Biochemist: The target is a bacterial TlpA family protein disulfide reductase: MKRFWIIAVIAGLAYIAWSAFHFYTRPKVGESAPAFVLKDLSGREVAFPGEDPSPAIIHFWATWCGQCMSELISFNRFYDVYSNKGLKIFAISIDEEKQAVEAVMENMGFAFPVLLDSKGTASDLYRNVGVPETVIINSEGIIFERFVGAADWNSEKLHATIDTLFLRNGGKNVPEDKGTQGR

The starting binder is a nanobody of 123 residues: QVQLVETGGGLVQAGGSLRLSCAASGSTSSLKSMGWFRQAPGKEREFVATIFWIDGDTYYADSVKGRFTISRDNGKNMVYLQMHSLKPEDTAIYYCAAAKLMTTGNEGYYDYWGQGTQVTVSS

Backbone model:
Amino acid sequence: MKRFWIIAVIAGLAYIAWSAFHFYTRPKVGESAPAFVLKDLSGREVAFPGEDPSPAIIHFWATWCGQCMSELISFNRFYDVYSNKGLKIFAISIDEEKQAVEAVMENMGFAFPVLLDSKGTASDLYRNVGVPETVIINSEGIIFERFVGAADWNSEKLHATIDTLFLRNGGKNVPEDKGTQGR
Amino acid sequence: QVQLVETGGGLVQAGGSLRLSCAASGSTSSLKSMGWFRQAPGKEREFVATIFWIDGDTYYADSVKGRFTISRDNGKNMVYLQMHSLKPEDTAIYYCAAAKLMTTGNEGYYDYWGQGTQVTVSS
Repeated sequence: MKRFWIIAVIAGLAYIAWSAFHFYTRPKVGESAPAFVLKDLSGREVAFPGEDPSPAIIHFWATWCGQCMSELISFNRFYDVYSNKGLKIFAISIDEEKQAVEAVMENMGFAFPVLLDSKGTASDLYRNVGVPETVIINSEGIIFERFVGAADWNSEKLHATIDTLFLRNGGKNVPEDKGTQGR
Repeated sequence: QVQLVETGGGLVQAGGSLRLSCAASGSTSSLKSMGWFRQAPGKEREFVATIFWIDGDTYYADSVKGRFTISRDNGKNMVYLQMHSLKPEDTAIYYCAAAKLMTTGNEGYYDYWGQGTQVTVSS
């Protein structure tokens, strides 16, 4: 009988340690963004980073996520504005079923390409804690900003932030946690 | 399977106004956006304006903001471009275009194109 209590305590401590490790090892502002290769809806492999240095956005979403769905029209507008300006946009679906993603994209007419992370490979590399989640990356592959939750992708503030990634300094003055903002 | 026909082009003096119309026929229920592009002689075709069906939002090229207004009918059959304060630089062939995707200035995403209507603005 005492052996079962000891095993339960060890299992509980192992779970707590594992959870803490996952939380503290999340890629943070100022760190290199993890590289990945995922398939698009046509089955073609797409790599991050690409061949040329560029600013990037990685956006995790799912068709079953209400907050994700509420922002996708705004996100599609953002893609339409920035895709021809040298910003690389990686919309990563964590849906298990490709057909659910295909249906949303077709029914809504969204123009942004989608990458499938059905097995959670990119989500695990980024220690994604929920959806929607966004990682903004400068041209040197460094995480410039990271946030959870829906955004207004058409806001002047967000556009101004993205536009700074194309300046000569290219977002190189990345704020440290609680540190100095460069300009 | 969608046919687009532009009307309303012509000659107008600088500072004048003109209204272009685009009639859509065929399988129009799949359309998500309709808009206008223009091409001046010797130049590449450029975006002018678009309207989305899902929310009715409109988007304009910077060169025409405040002067041009895009609008539509309720049945997705007609799109209009009301042009005011016309300049000689606005002289071009104006094309109606439609897409099955929600897109604005990305010309390659437009599935259907009209034959164009000439707008000439004299100085």

Where do they meet?

Structural biologist: The site includes the target's helical residues I73, N76, R77, Y79, D80 and E106 to M108, plus its loop residues G109, F110 and A111. All structures and binding effects here are computed predictions, not experimental findings.

Biochemist: The first change is D55Y in the binder's CDR2, where the aspartate only grazes target I73. What happens?

Structural biologist: It is predicted to impair binding. The design has no reliable placement on the target, and so slight an original contact doesn't explain why.

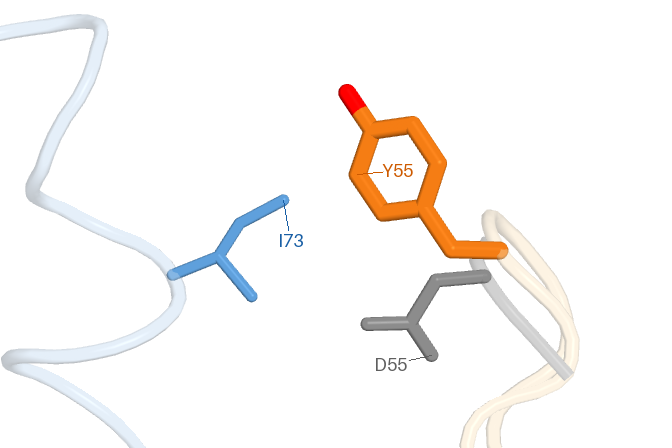
D55Y beside target I73, with the old side chain gray, the new one orange and target residues blue. Each close-up shows one of several predicted models, with close polar atoms joined by dashes; the text goes by what most predictions agree on, which may be fewer bonds.

Biochemist: What about N106L with Y109F, in CDR3? Binder N106 hydrogen-bonds to target D80 and N84, while binder Y109 hydrogen-bonds to target Y79 and rests against A111.

Structural biologist: The pair is predicted to impair binding severely, and no dependable pose emerges. Both changes remove hydrogen-bonding groups, a plausible cause, but I can't separate their effects.

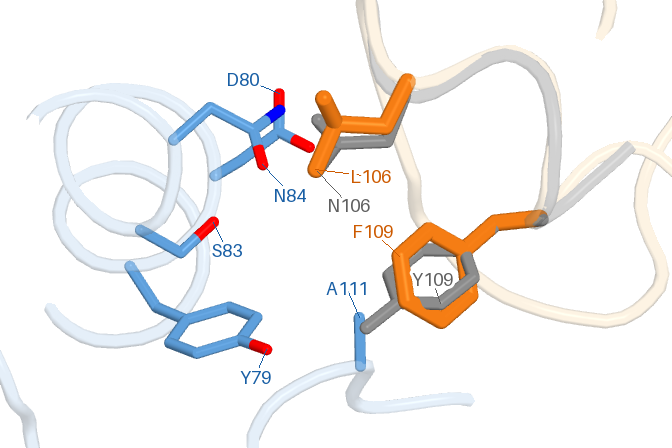
N106L and Y109F, laid onto the earlier design's pose, with target Y79, D80, S83, N84 and A111.

Biochemist: And F52H in CDR2? That phenylalanine has no consistent contact with the target.

Structural biologist: The prediction is impaired binding, so the starting design remains the current lead. The binder's position becomes uncertain, and the contacts offer no explanation.

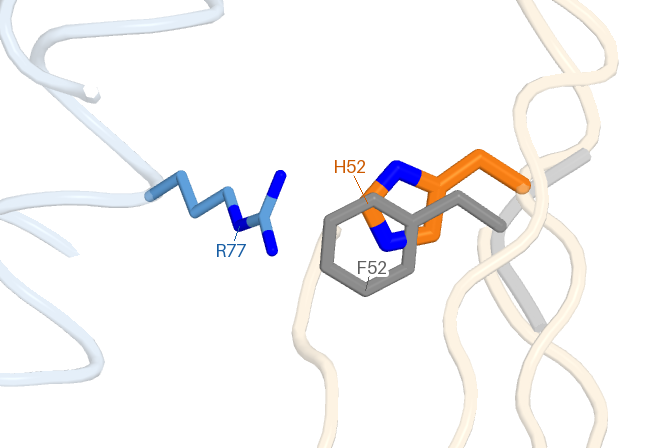
F52H with target R77.

Biochemist: In CDR3, L101 lies against target G109 and A111. What does L101V do?

Structural biologist: It is predicted to improve binding, and this design becomes the current lead. Valine keeps both contacts and adds target F110, although binder N106 loses its hydrogen bond to target D80. The shorter, branched side chain probably fits this loop more closely.

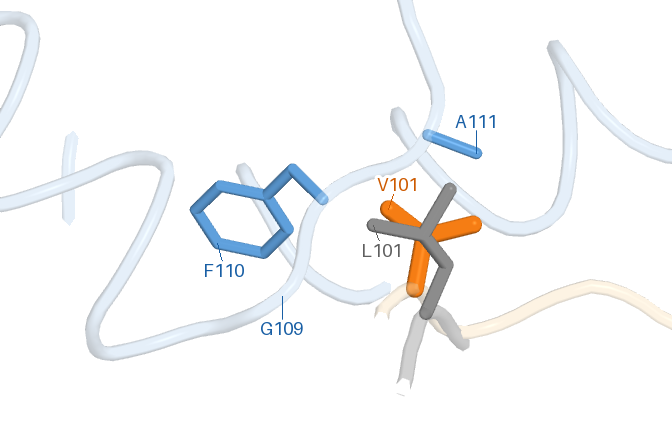
L101V with target G109, F110 and A111.

Biochemist: Next door, binder M102 touches target F110 and makes backbone hydrogen bonds with target N76 and G109. How does M102H fare?

Structural biologist: Binding is predicted to be greatly impaired, with no trustworthy pose. A rigid, polar ring may fit poorly where flexible methionine meets the phenylalanine, perhaps disturbing the backbone bonds too.

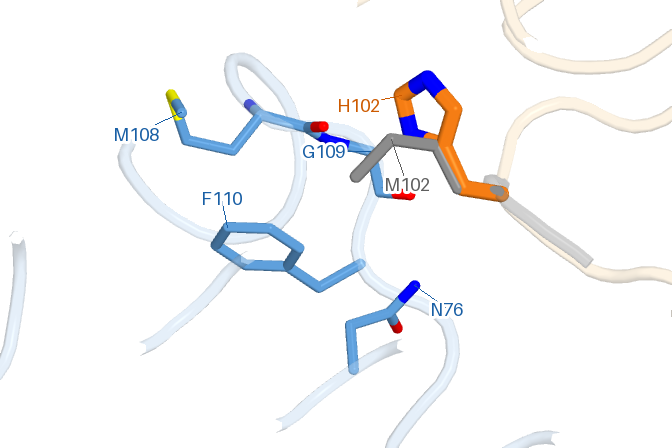
M102H with target N76, M108, G109 and F110.

Biochemist: What if V101N replaces the binder valine that contacts target G109, F110 and A111?

Structural biologist: That is predicted to impair binding sharply. The design finds no convincing placement. Leucine and valine are both nonpolar, so I suspect that burying an amide here costs hydrogen bonds to water without replacing them.

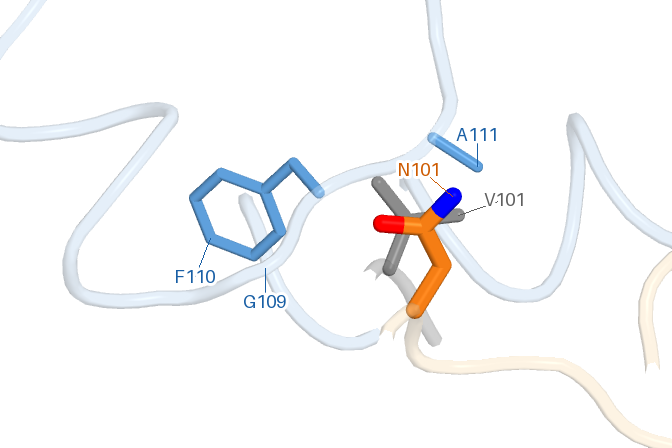
V101N with target G109, F110 and A111.

Biochemist: In CDR2, I54 leans on target M108. What comes of I54W?

Structural biologist: Tryptophan is predicted to impair binding. It still touches M108, so a lost contact isn't the explanation; its bulk may be awkward here.

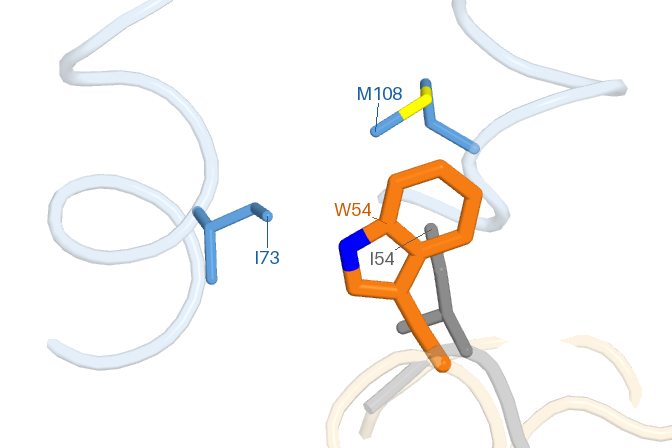
I54W with target I73 and M108.

Biochemist: In the current lead, binder Y109 both hydrogen-bonds to target Y79 and presses against it. What about Y109I?

Structural biologist: Impaired binding is the prediction. Isoleucine makes no lasting target contact, probably because it lacks both the ring's reach and the hydroxyl.

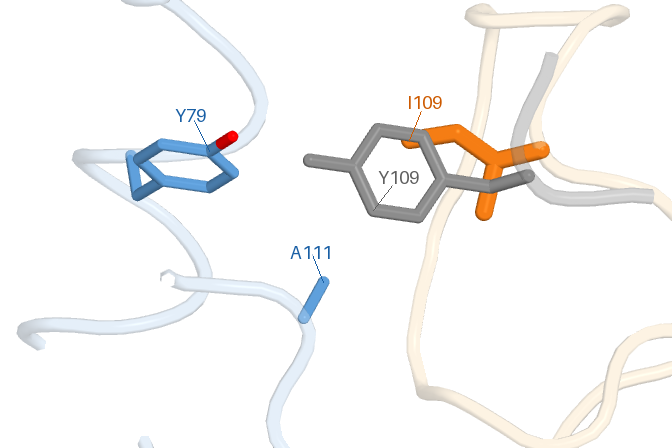
Y109I with target Y79 and A111.

Biochemist: Suppose I54K accompanies Y109I, changing the binder residues that meet target M108 and Y79?

Structural biologist: Together they are predicted to impair binding. Neither new side chain holds a contact with the target. Charged lysine seems a poor partner for methionine, but Y109I is unfavorable alone, so lysine's share is unclear.

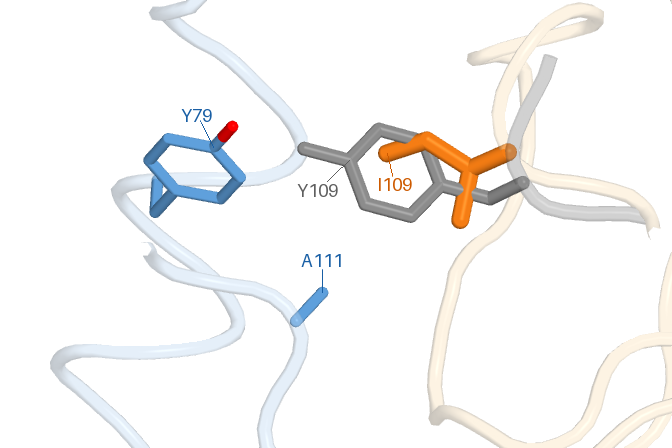
Y109I in the paired design, with target Y79 and A111.

Biochemist: And I54T alone, at that same contact with target M108?

Structural biologist: This too is predicted to impair binding. The contact disappears, suggesting that threonine is too small or too polar to maintain it.

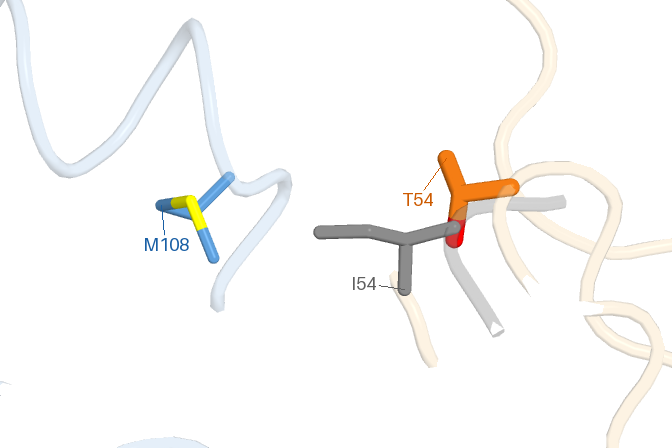
I54T with target M108.

Biochemist: I54L swaps the isoleucine beside target M108 for its isomer. Does that matter?

Structural biologist: Predicted binding is essentially unchanged, and the current lead keeps isoleucine. Leucine touches target I73 instead, so one hydrophobic contact may substitute for another.

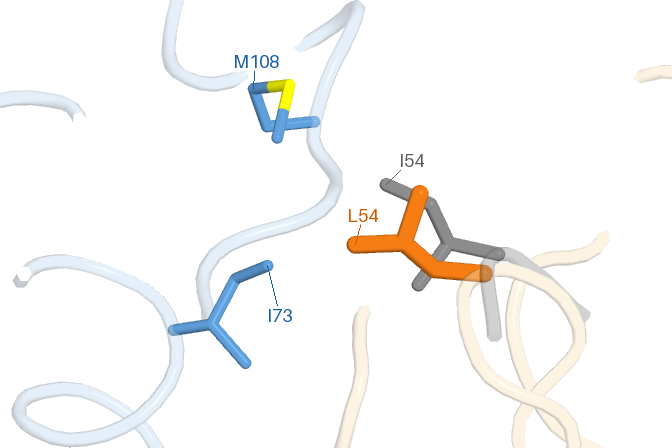
I54L with target I73 and M108.

Biochemist: Next come D57E and T104S. Binder D57, in CDR2, has no regular partner. Binder T104, in CDR3, sits against target D80 and hydrogen-bonds to it through both backbone and side chain.

Structural biologist: This combination is predicted to improve binding, and both changes enter the current lead. Serine keeps the bonds to D80 and adds one to target R77, while binder E57 remains unengaged. Losing the methyl group may let the hydroxyl orient more freely, though neither change is tested alone.

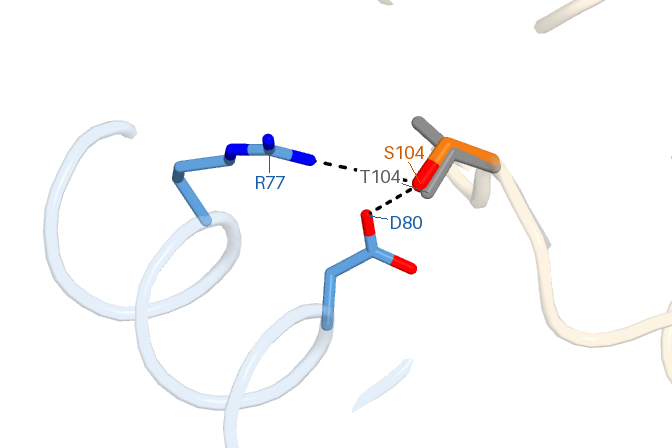
T104S with target R77 and D80.

Biochemist: Binder Y59, in CDR2, lies against target R77, and binder N106 hydrogen-bonds to target N84. What follows from Y59K with N106R?

Structural biologist: They are predicted to impair binding greatly. K59 only brushes target V81, while R106 hydrogen-bonds to target S83 and touches N84. Target R77 gains a salt bridge with binder D55 and a contact with E57, but loses its bond to binder S104. The new contacts apparently fail to compensate for those lost, though either change could be responsible.

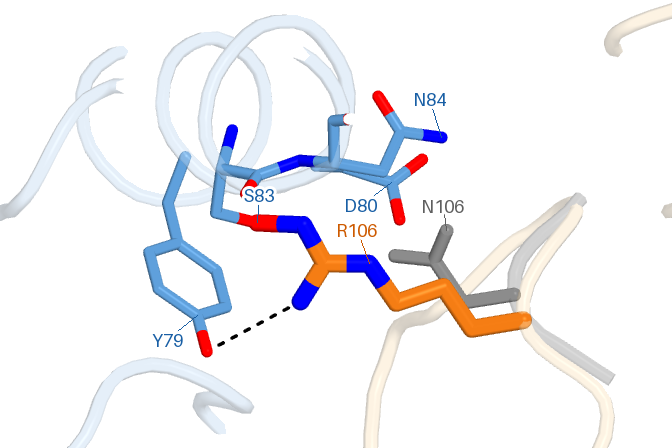
N106R with target Y79, D80, S83 and N84.

Biochemist: How about Y59W, enlarging the ring that meets target R77?

Structural biologist: The larger ring is predicted to impair binding. It still lies against R77, so the contacts don't reveal why tyrosine is preferred.

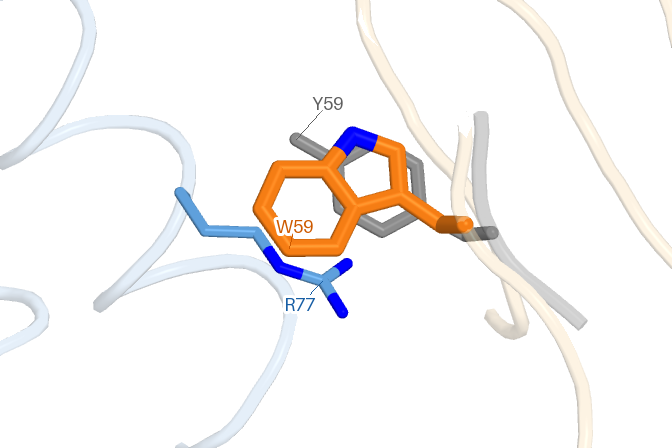
Y59W with target R77.

Biochemist: Binder S104 hydrogen-bonds to target R77 and D80. What does S104R do?

Structural biologist: It is predicted to impair binding severely, leaving no credible pose. Arginine could in principle pair with D80, but it probably crowds a spot that accepts serine or threonine, and it brings positive charge near R77.

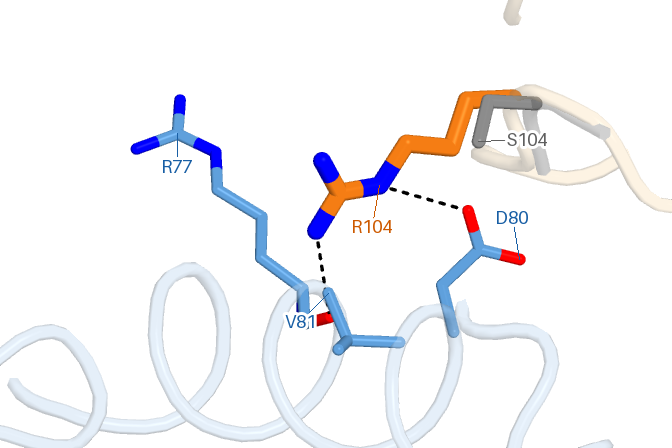
S104R with target R77, D80 and V81.

Biochemist: Now take F52W with T103I. In the current lead, binder F52 just grazes target D80, and binder T103 hydrogen-bonds to that aspartate.

Structural biologist: Improved binding is predicted, and the current lead takes on both changes. W52 rests against target R77 and D80, and I103 also contacts D80. The threonine's hydrogen bond goes, as does the one from binder S104 to target R77. Broader packing may outweigh those losses, but the credit belongs to the pair.

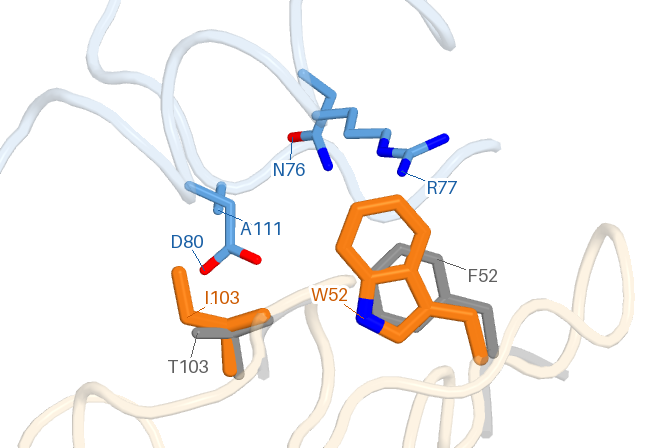
F52W and T103I with target N76, R77, D80 and A111.

Biochemist: What about K32R with K100H? In CDR1, K32 lies across target M108 and G109, while K100 in CDR3 scarcely reaches G109.

Structural biologist: That pairing is predicted to impair binding. R32 keeps its contacts and adds a hydrogen bond to the backbone of target N107, and H100 stays marginal. However, binder I54 loses contact with target M108, which may cost more than the new bond supplies.

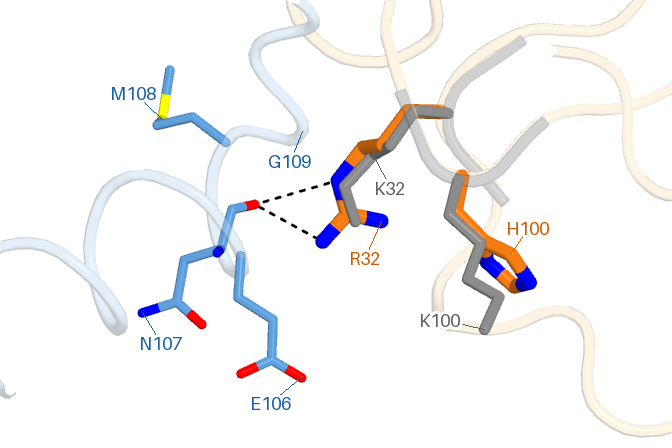
K32R and K100H with target E106, N107, M108 and G109.

Biochemist: And K32N alone, replacing the lysine over target M108 and G109?

Structural biologist: Asparagine is predicted to impair binding. It only skims those residues, suggesting that lysine's long hydrocarbon stem provides useful packing.

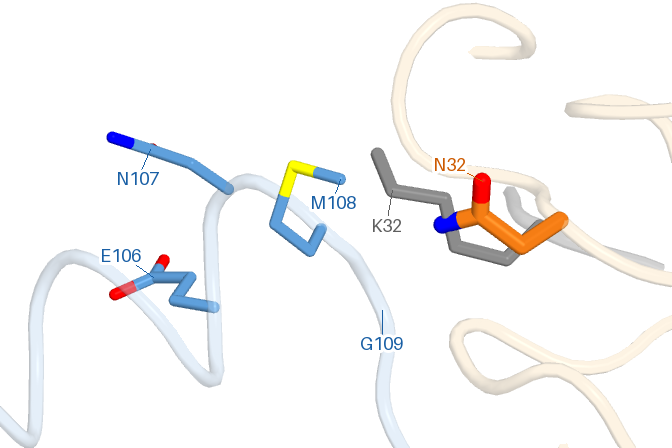
K32N with target E106, N107, M108 and G109.

Biochemist: Which design comes out best overall?

Structural biologist: The one carrying F52W, D57E, L101V, T103I and T104S. Together these are predicted to improve binding greatly over the start, and the interface is modelled with confidence. Its sequence is: QVQLVETGGGLVQAGGSLRLSCAASGSTSSLKSMGWFRQAPGKEREFVATIWWIDGETYYADSVKGRFTISRDNGKNMVYLQMHSLKPEDTAIYYCAAAKVMISGNEGYYDYWGQGTQVTVSS

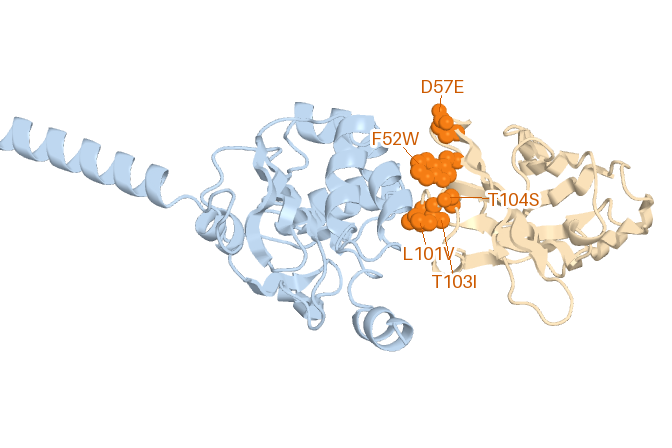
The whole final complex, with the target pale blue, the binder pale orange and side chains that differ from the start as orange spheres.

Biochemist: So what does this target want from a binder?

Structural biologist: The predictions favor a CDR3 that sets nonpolar side chains against the target's G109 to A111 loop: compact valine at 101 and flexible methionine at 102, whose backbone also makes hydrogen bonds. They favor a small hydroxyl residue at binder position 104 for target D80, and tyrosine at binder position 109 for target Y79.

Around that core, they favor the binder's long K32 and a medium-sized hydrophobic residue at 54, near target M108 and I73. Target R77 and D80 are covered by binder Y59 and by W52 and I103, the latter two supported only as a pair.

They disfavor the polar replacements tried at binder positions 101 and 102, arginine at 104, tryptophan at 54 or 59, and shorter side chains at 32, 54 or 109. D55Y, F52H and both pairs that replace binder N106 also fare poorly. An extra hydrogen bond does not guarantee better predicted binding, particularly when existing packing is lost along the way.